Mutating a minibinder against a bacterial DNA repair protein

The surface this binder covers, on a bacterial DNA repair protein, consists of an exposed strand edge, neighbouring loops and a helix bearing both nonpolar and charged side chains. The binder is a 73-residue miniprotein. All structures and mutation effects here come from computational prediction, not measurement.

Target sequence: MKAMNYKGYAIRIEYSDKNECFVGHITGIYDVVGFHGDSVTQLHAAVIEAVHDYLATCEKLRRPPKKPYSGKFVLRVPTEMHSRMAMQAEAAGKSLNQWATEVLEEAIHA

Starting binder: ERYLNRIASASRRGRDIILYILSDPDRPLLRIRRRGEPAVEVRGSEEEIRRILKELRRASNVRRFLESLRARQ

This is the structural model for those sequences.
Amino acid sequence: MKAMNYKGYAIRIEYSDKNECFVGHITGIYDVVGFHGDSVTQLHAAVIEAVHDYLATCEKLRRPPKKPYSGKFVLRVPTEMHSRMAMQAEAAGKSLNQWATEVLEEAIHA
Amino acid sequence: ERYLNRIASASRRGRDIILYILSDPDRPLLRIRRRGEPAVEVRGSEEEIRRILKELRRASNVRRFLESLRARQ
């Protein structure tokens, strides 16, 4: 799948046979921002315009724009838990981040 | 997802950009913009916005549809 980013927003693009055009939208936020184009070039221009218009509209409405999820966040855990996590990651030959990501992925799919 | 397919369908062969912004669940806002023209903004229930997107999808002339929608305001 083709993905691109603009100003921190992830963009998902696909071709729609039914509509005979490329369709794109911002992913990872609760607002729905969509656009289309007949070519990749037109779609790229549409992405730029859509993000700018979205931000301007949010400012006009005095509404904070929804933030894209960065994939980065901070957890505060008990020191013993942190130590055990690090030991398990090392035993598995993984970084702490890799190990934790896999655990969280399992929980999301539970 | 429920709006993305409607946005794509609504601008069938439209070469213009349609920007769609949904705000808070209590008061959604539909914003449609065609390149070089003023945006049309409609606040309403999710059902009302879904209906408008269906009408846009079926419109043979997006410009005329947006003008008619603006007049309903």

Initially, the binder's first strand runs beside target V32 to H36, its first helix lies over target V23 and H25, and its R31, R33 and R35 meet target E49 and D53. Each design mutates the reference, meaning the best binder so far, and is compared with it.

Q: What does L22D do in the binder's first strand?

A: It is predicted to be deleterious and is dropped. L22 only grazes target D31, V32 and R63. With aspartate the binder cannot be placed reliably, so repulsion from target D31 is only a possible explanation.

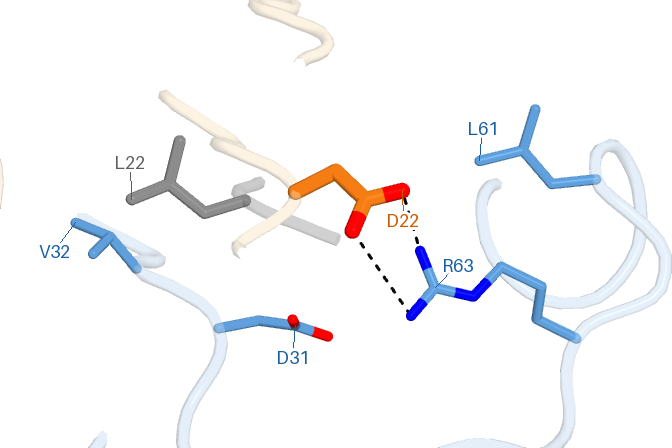
L22D is shown with the old side chain in gray, the new one in orange, and target D31, V32, L61 and R63 in blue. Only one of the repeated predictions is pictured each time, with dashes for its possible hydrogen bonds; some don't hold up in repeat predictions, and the text doesn't count them.

Q: How does R12H fare, in the loop after the first helix?

A: It is predicted to be neutral, and the reference stands. Either side chain just brushes target N19. Elsewhere, binder S23 gains a hydrogen bond to the backbone of target Y30, while binder S11 loses its bond to target H36.

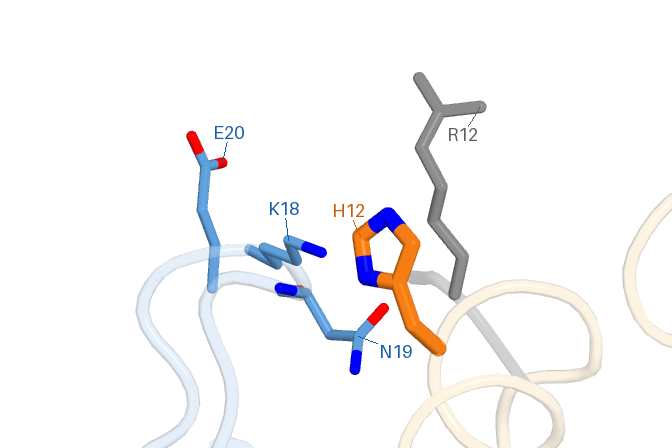
R12H is shown beside target K18, N19 and E20.

Q: What about S9Q in the first helix with I17N in the first strand?

A: The pair comes out level and is not kept. Position 9 stays at the fringe of target N19. I17 rests against target A46 and E49, whereas asparagine only skims target F35 and H36. Binder Y3 and I7 also lose packing, and the contacts do not explain why these losses are tolerated.

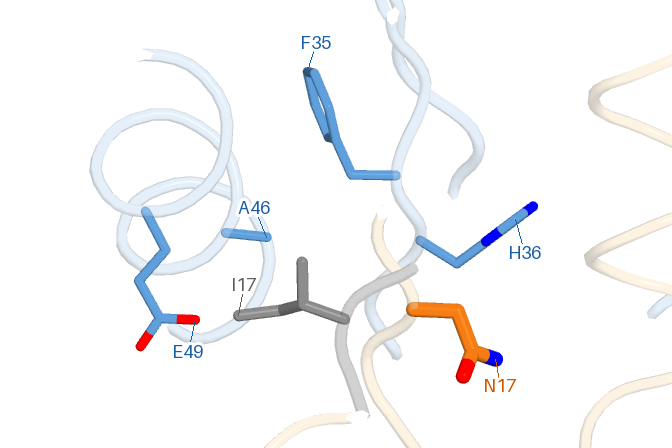
I17N is shown with target F35, H36, A46 and E49.

Q: What happens with Y20M in the first strand?

A: This design outperforms the reference in silico and replaces it. Tyrosine lies against target V32, but methionine settles among target V33, D53, Y54 and T57. A flexible, nonpolar chain plausibly suits this groove between strand and helix. Binder I21 gains packing against target V32, though binder A8 and S11 give up contacts.

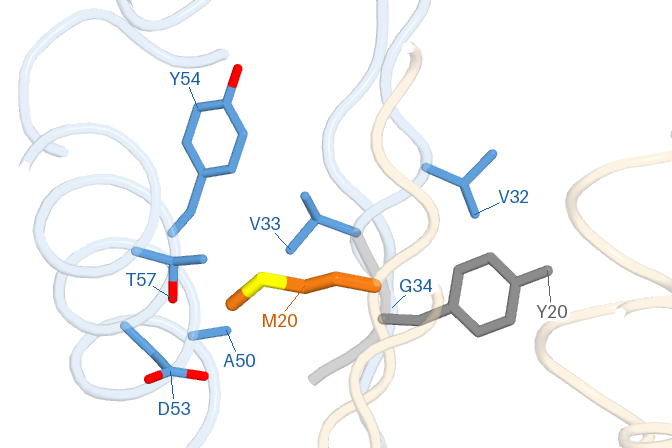
Y20M is shown among target V32, V33, D53, Y54 and T57.

Q: How does M20R compare?

A: It is predicted to bind far worse, so methionine stays. Arginine abandons the groove and retains only a glancing contact with target V32. Burying its charge there is probably too costly, even with target D53 nearby.

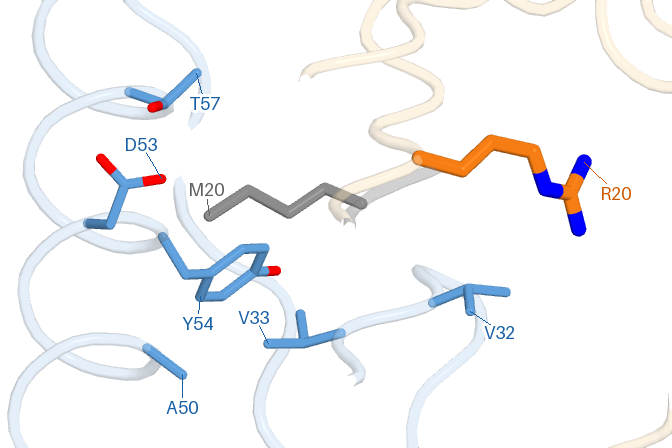
M20R is shown with target V32, V33, D53 and Y54.

Q: And M20F?

A: It comes out behind in the prediction and is discarded. Phenylalanine meets the same target residues as methionine, so the partners alone do not explain the result. The rigid ring may fit less comfortably, and nearby binder L22 shifts from target D31 to R63.

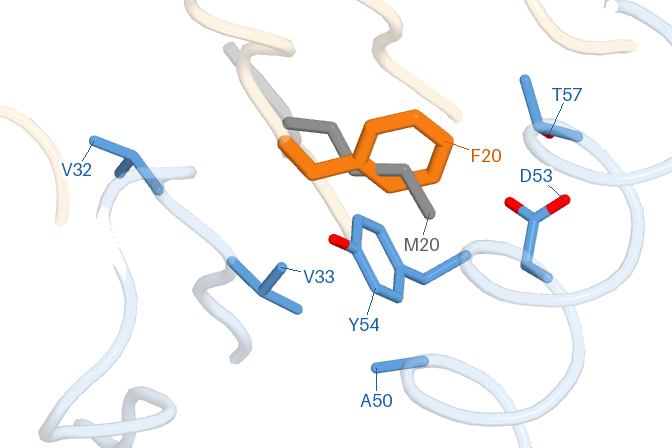
M20F is shown against target V33, D53, Y54 and T57.

Q: What comes of L4R in the first helix with D24E in the loop after the first strand?

A: Together they are expected to help, and both are carried forward. Arginine lies against target H25 as leucine does. D24 has no lasting target contact, while the longer glutamate just reaches the oppositely charged target R63. Binder S11 also regains its hydrogen bond to target H36, and binder S23 meets target Y30. Neither mutation can be credited alone.

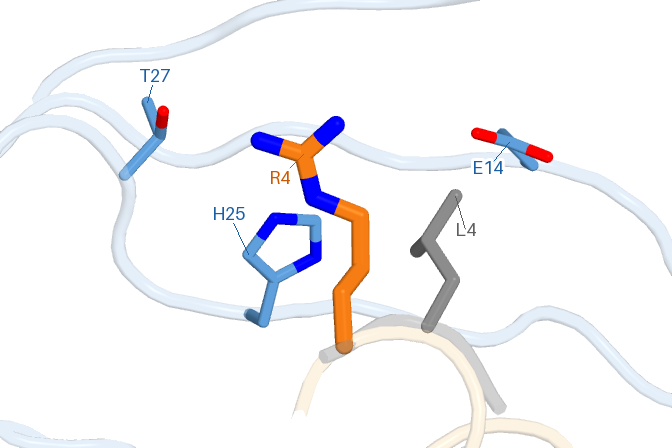
L4R is shown near target E14, H25 and T27.

Q: What does S11L do, just past the first helix?

A: It is predicted to be beneficial and joins the reference. Serine touches target V23 and H36 and hydrogen bonds to the latter. Leucine spreads across target V23, G34, F35 and H36, with backbone hydrogen bonds to target N19 and H36. Fuller coverage of this largely nonpolar patch seems to outweigh packing lost by binder Y3 and I7.

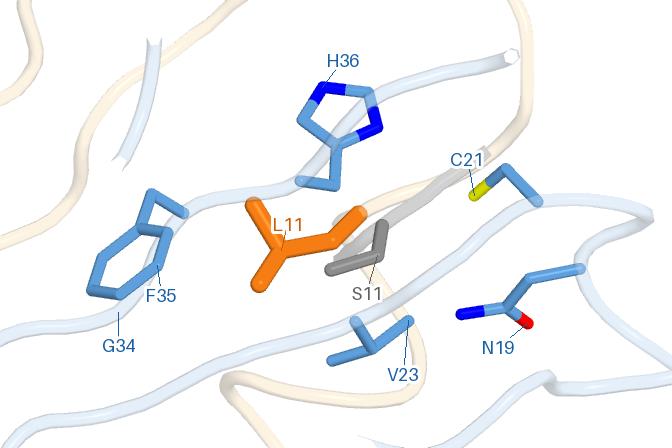
S11L is shown with target N19, V23, G34, F35 and H36.

Q: How do L19I and I21V fare together in the first strand?

A: They come out ahead in the prediction, giving a new reference. Both positions keep their backbone pairing, 19 with target G34 and 21 with target V32, although valine loses side-chain packing there. The contacts do not explain the gain. Isoleucine and valine both favor strands, which might steady the pairing.

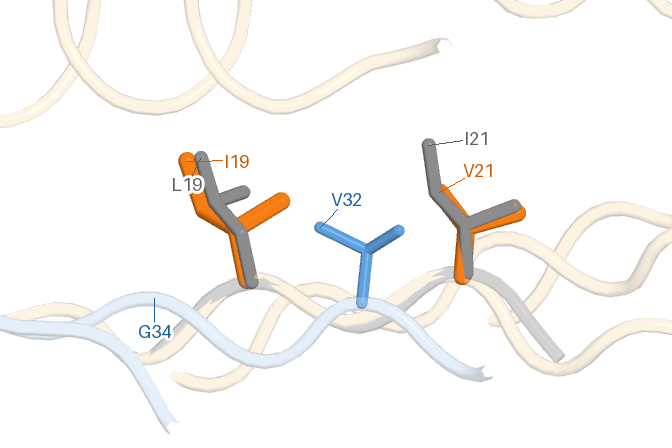
L19I and I21V are shown alongside target V32 and G34.

Q: What is the effect of R31N in the second strand?

A: It is expected to hurt, and R31 stays. Arginine forms a salt bridge with target D53 and a hydrogen bond with target T57, while the short, neutral asparagine scarcely reaches T57. Those bonds appear to be worth more than relief from the nearby positive charge of target K60.

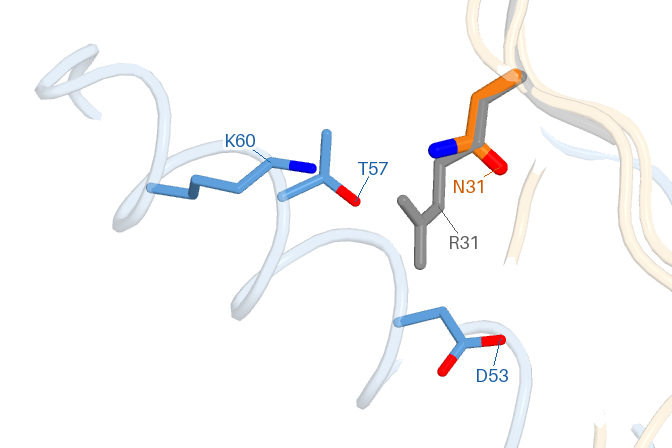
R31N is shown with target D53, T57 and K60.

Q: What about R12K in the loop after the first helix?

A: The prediction is essentially unchanged, so the reference keeps arginine. Lysine preserves the charge, the packing against target N19 and the backbone hydrogen bond to target H36, suggesting that none of these needs arginine's particular tip.

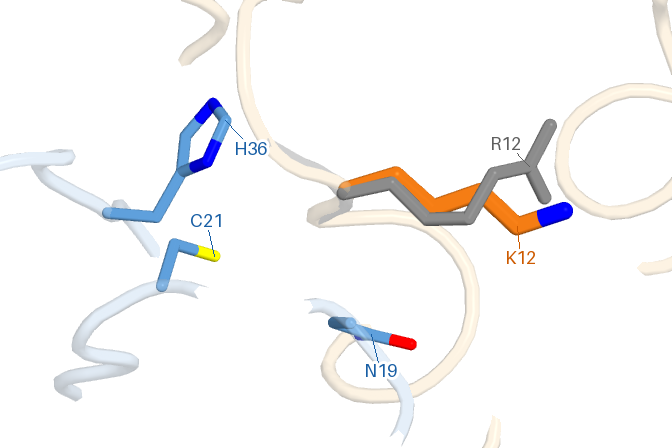
R12K is shown beside target N19, C21 and H36.

Q: How does L22R fare in the first strand?

A: It underperforms by a wide margin in silico and is rejected. In this reference, leucine rests on target D31 and Y54. Arginine keeps those partners, adding a salt bridge to target D53 and a hydrogen bond to target T57. However, binder A8 and L11 lose their backbone bonds to target N19, and L11 leaves target V23. Accommodating arginine may shift the binder at the expense of distant contacts.

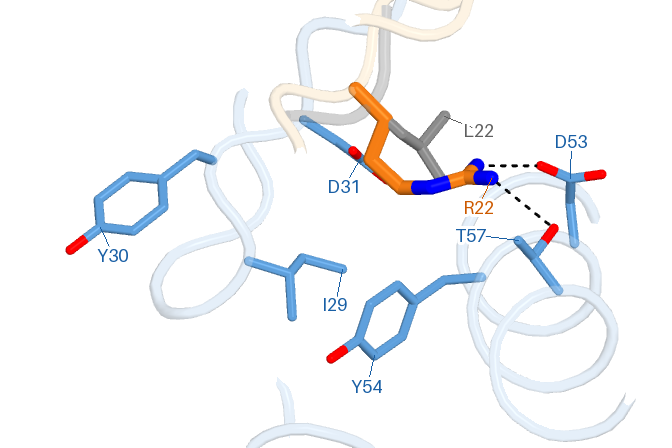
L22R is shown with the old binder overlaid on the new pose, near target D31, D53, Y54 and T57.

Q: What happens when R12Y in the loop is combined with M20K in the strand?

A: The design is predicted to bind much worse and is set aside. Lysine occupies methionine's groove and forms a salt bridge with target D53. Tyrosine touches target N19 and C21 but lacks R12's backbone bond to target H36, and binder A8 and L11 lose backbone bonds too. A charge in the groove is a likely cause, given M20R, though R12Y may contribute.

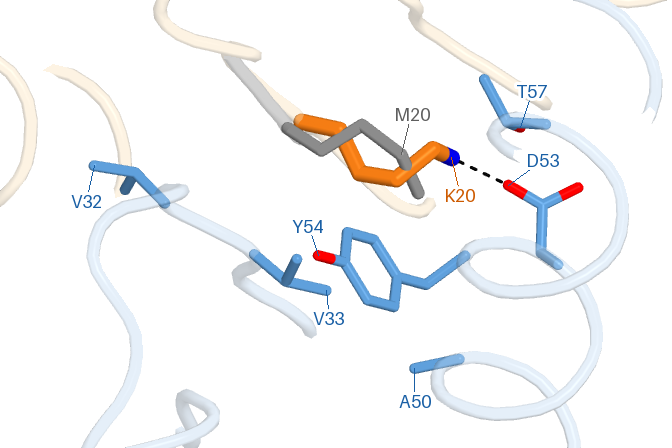
M20K is shown among target V33, D53, Y54 and T57.

Q: What do the loop mutations L11R and R35N do together?

A: They are predicted to be strongly deleterious, and neither is kept. R11 leaves target V23, G34 and F35, lying instead by target C21 and H36 with a salt bridge to target D38. N35 loses arginine's salt bridge to target E49, and binder R13 loses its backbone pairing with target N19. Either mutation could account for the decline.

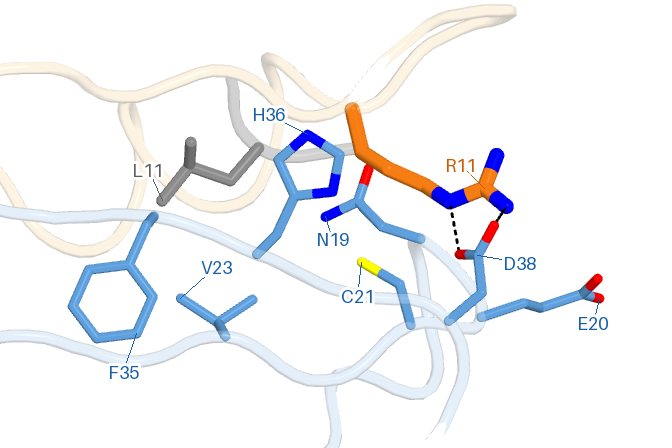
L11R is shown with target C21, V23, F35, H36 and D38.

Q: How does A8W fare in the first helix?

A: It comes out about even and is not adopted. Tryptophan keeps alanine's backbone bond to target N19 and adds packing against target H25, V32 and G34. Binder R4 meanwhile moves from target H25 to V32, so the large ring may mostly redistribute contact.

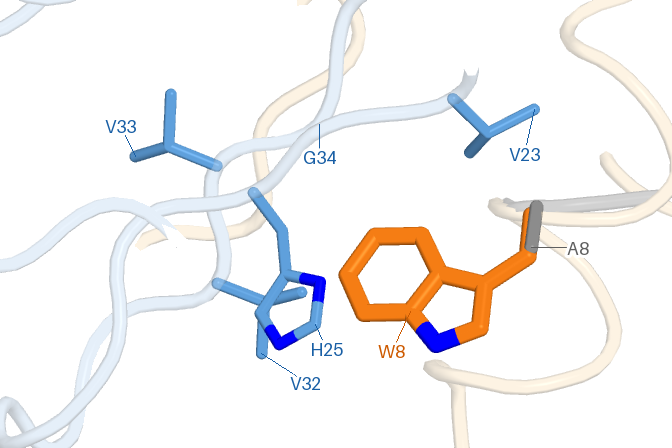
A8W is shown against target H25, V32 and G34.

Q: What does R43I do in the third strand?

A: It underperforms in silico, leaving the reference as it is. Arginine only brushes target L61, and isoleucine makes no persistent contact. Binder A8 and L11 lose backbone bonds to the target, which suggests an indirect effect that the local contacts do not explain.

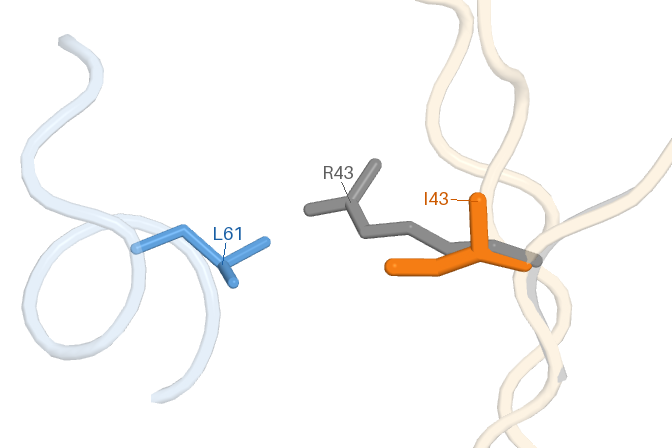
R43I is shown near target L61.

Q: What about L11N with R15Y, both in the loop before the first strand?

A: This pair is expected to hurt and is dropped. Position 15 just skims target H36 either way. Asparagine at 11 still meets target F35 and H36, but loses target V23 and G34 and the backbone bond to H36. Poorer nonpolar coverage would fit the serine and arginine results at 11, although R15Y cannot be excluded.

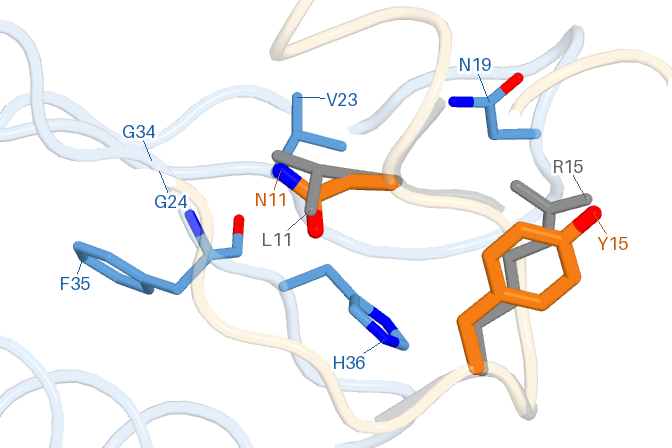
L11N and R15Y are shown with target N19, V23, G34, F35 and H36.

Q: How does S9H fare in the first helix?

A: It is predicted to be neutral, and serine stays. Both residues sit at the margin of target N19. Binder L11 loses its backbone bond to target H36 without evident cost.

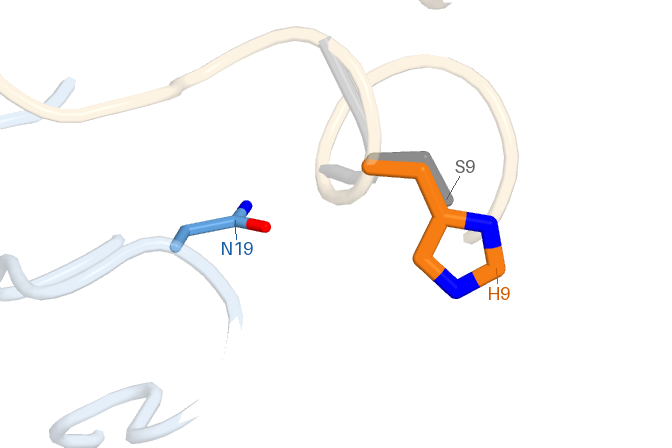
S9H is shown beside target N19.

The best design overall carries L4R, S11L, L19I, Y20M, I21V and D24E. It comes out far ahead of the starting binder in the prediction, with a confidently modelled interface.

Final binder: ERYRNRIASALRRGRDIIIMVLSEPDRPLLRIRRRGEPAVEVRGSEEEIRRILKELRRASNVRRFLESLRARQ

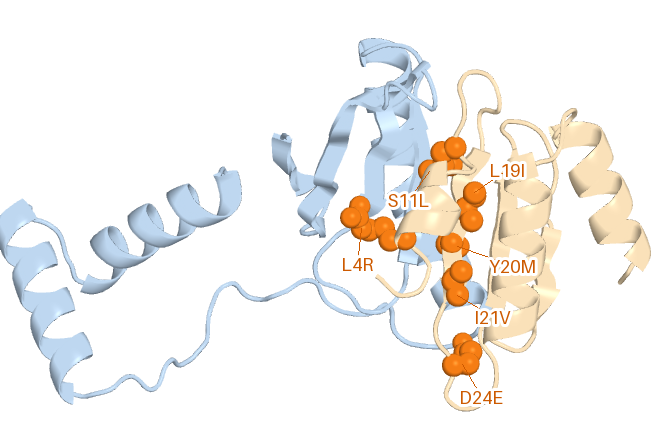
The final complex is shown with the target in pale blue, the binder in pale orange and side chains that differ from the start as orange spheres.

Against this target, the predictions favor a binder strand that pairs with the backbone of target V32 and G34, with isoleucine at binder position 19 and valine at 21 preferred as a pair. Nonpolar side chains anchor the binder: flexible methionine at 20 in the groove of target V33, D53, Y54 and T57, leucine at 11 over target V23 and G34 to H36, and leucine at 22 against target D31 and Y54.

Around these, the predictions favor long, complementary charged residues. Binder R31 and R33 meet target D53, binder R35 meets target E49, and binder E24 and E41 meet target R63 and K60, respectively, though only R31 is tested alone. Binder positions 8, 9 and 12 tolerate the single mutations tried.

The predictions disfavor charge at binder positions 20 and 22, an aromatic ring at 20, the replacements tried for R31 and R43, and probably polar residues at 11. They also caution against gaining a local salt bridge while loosening the binder's backbone bonds to target N19.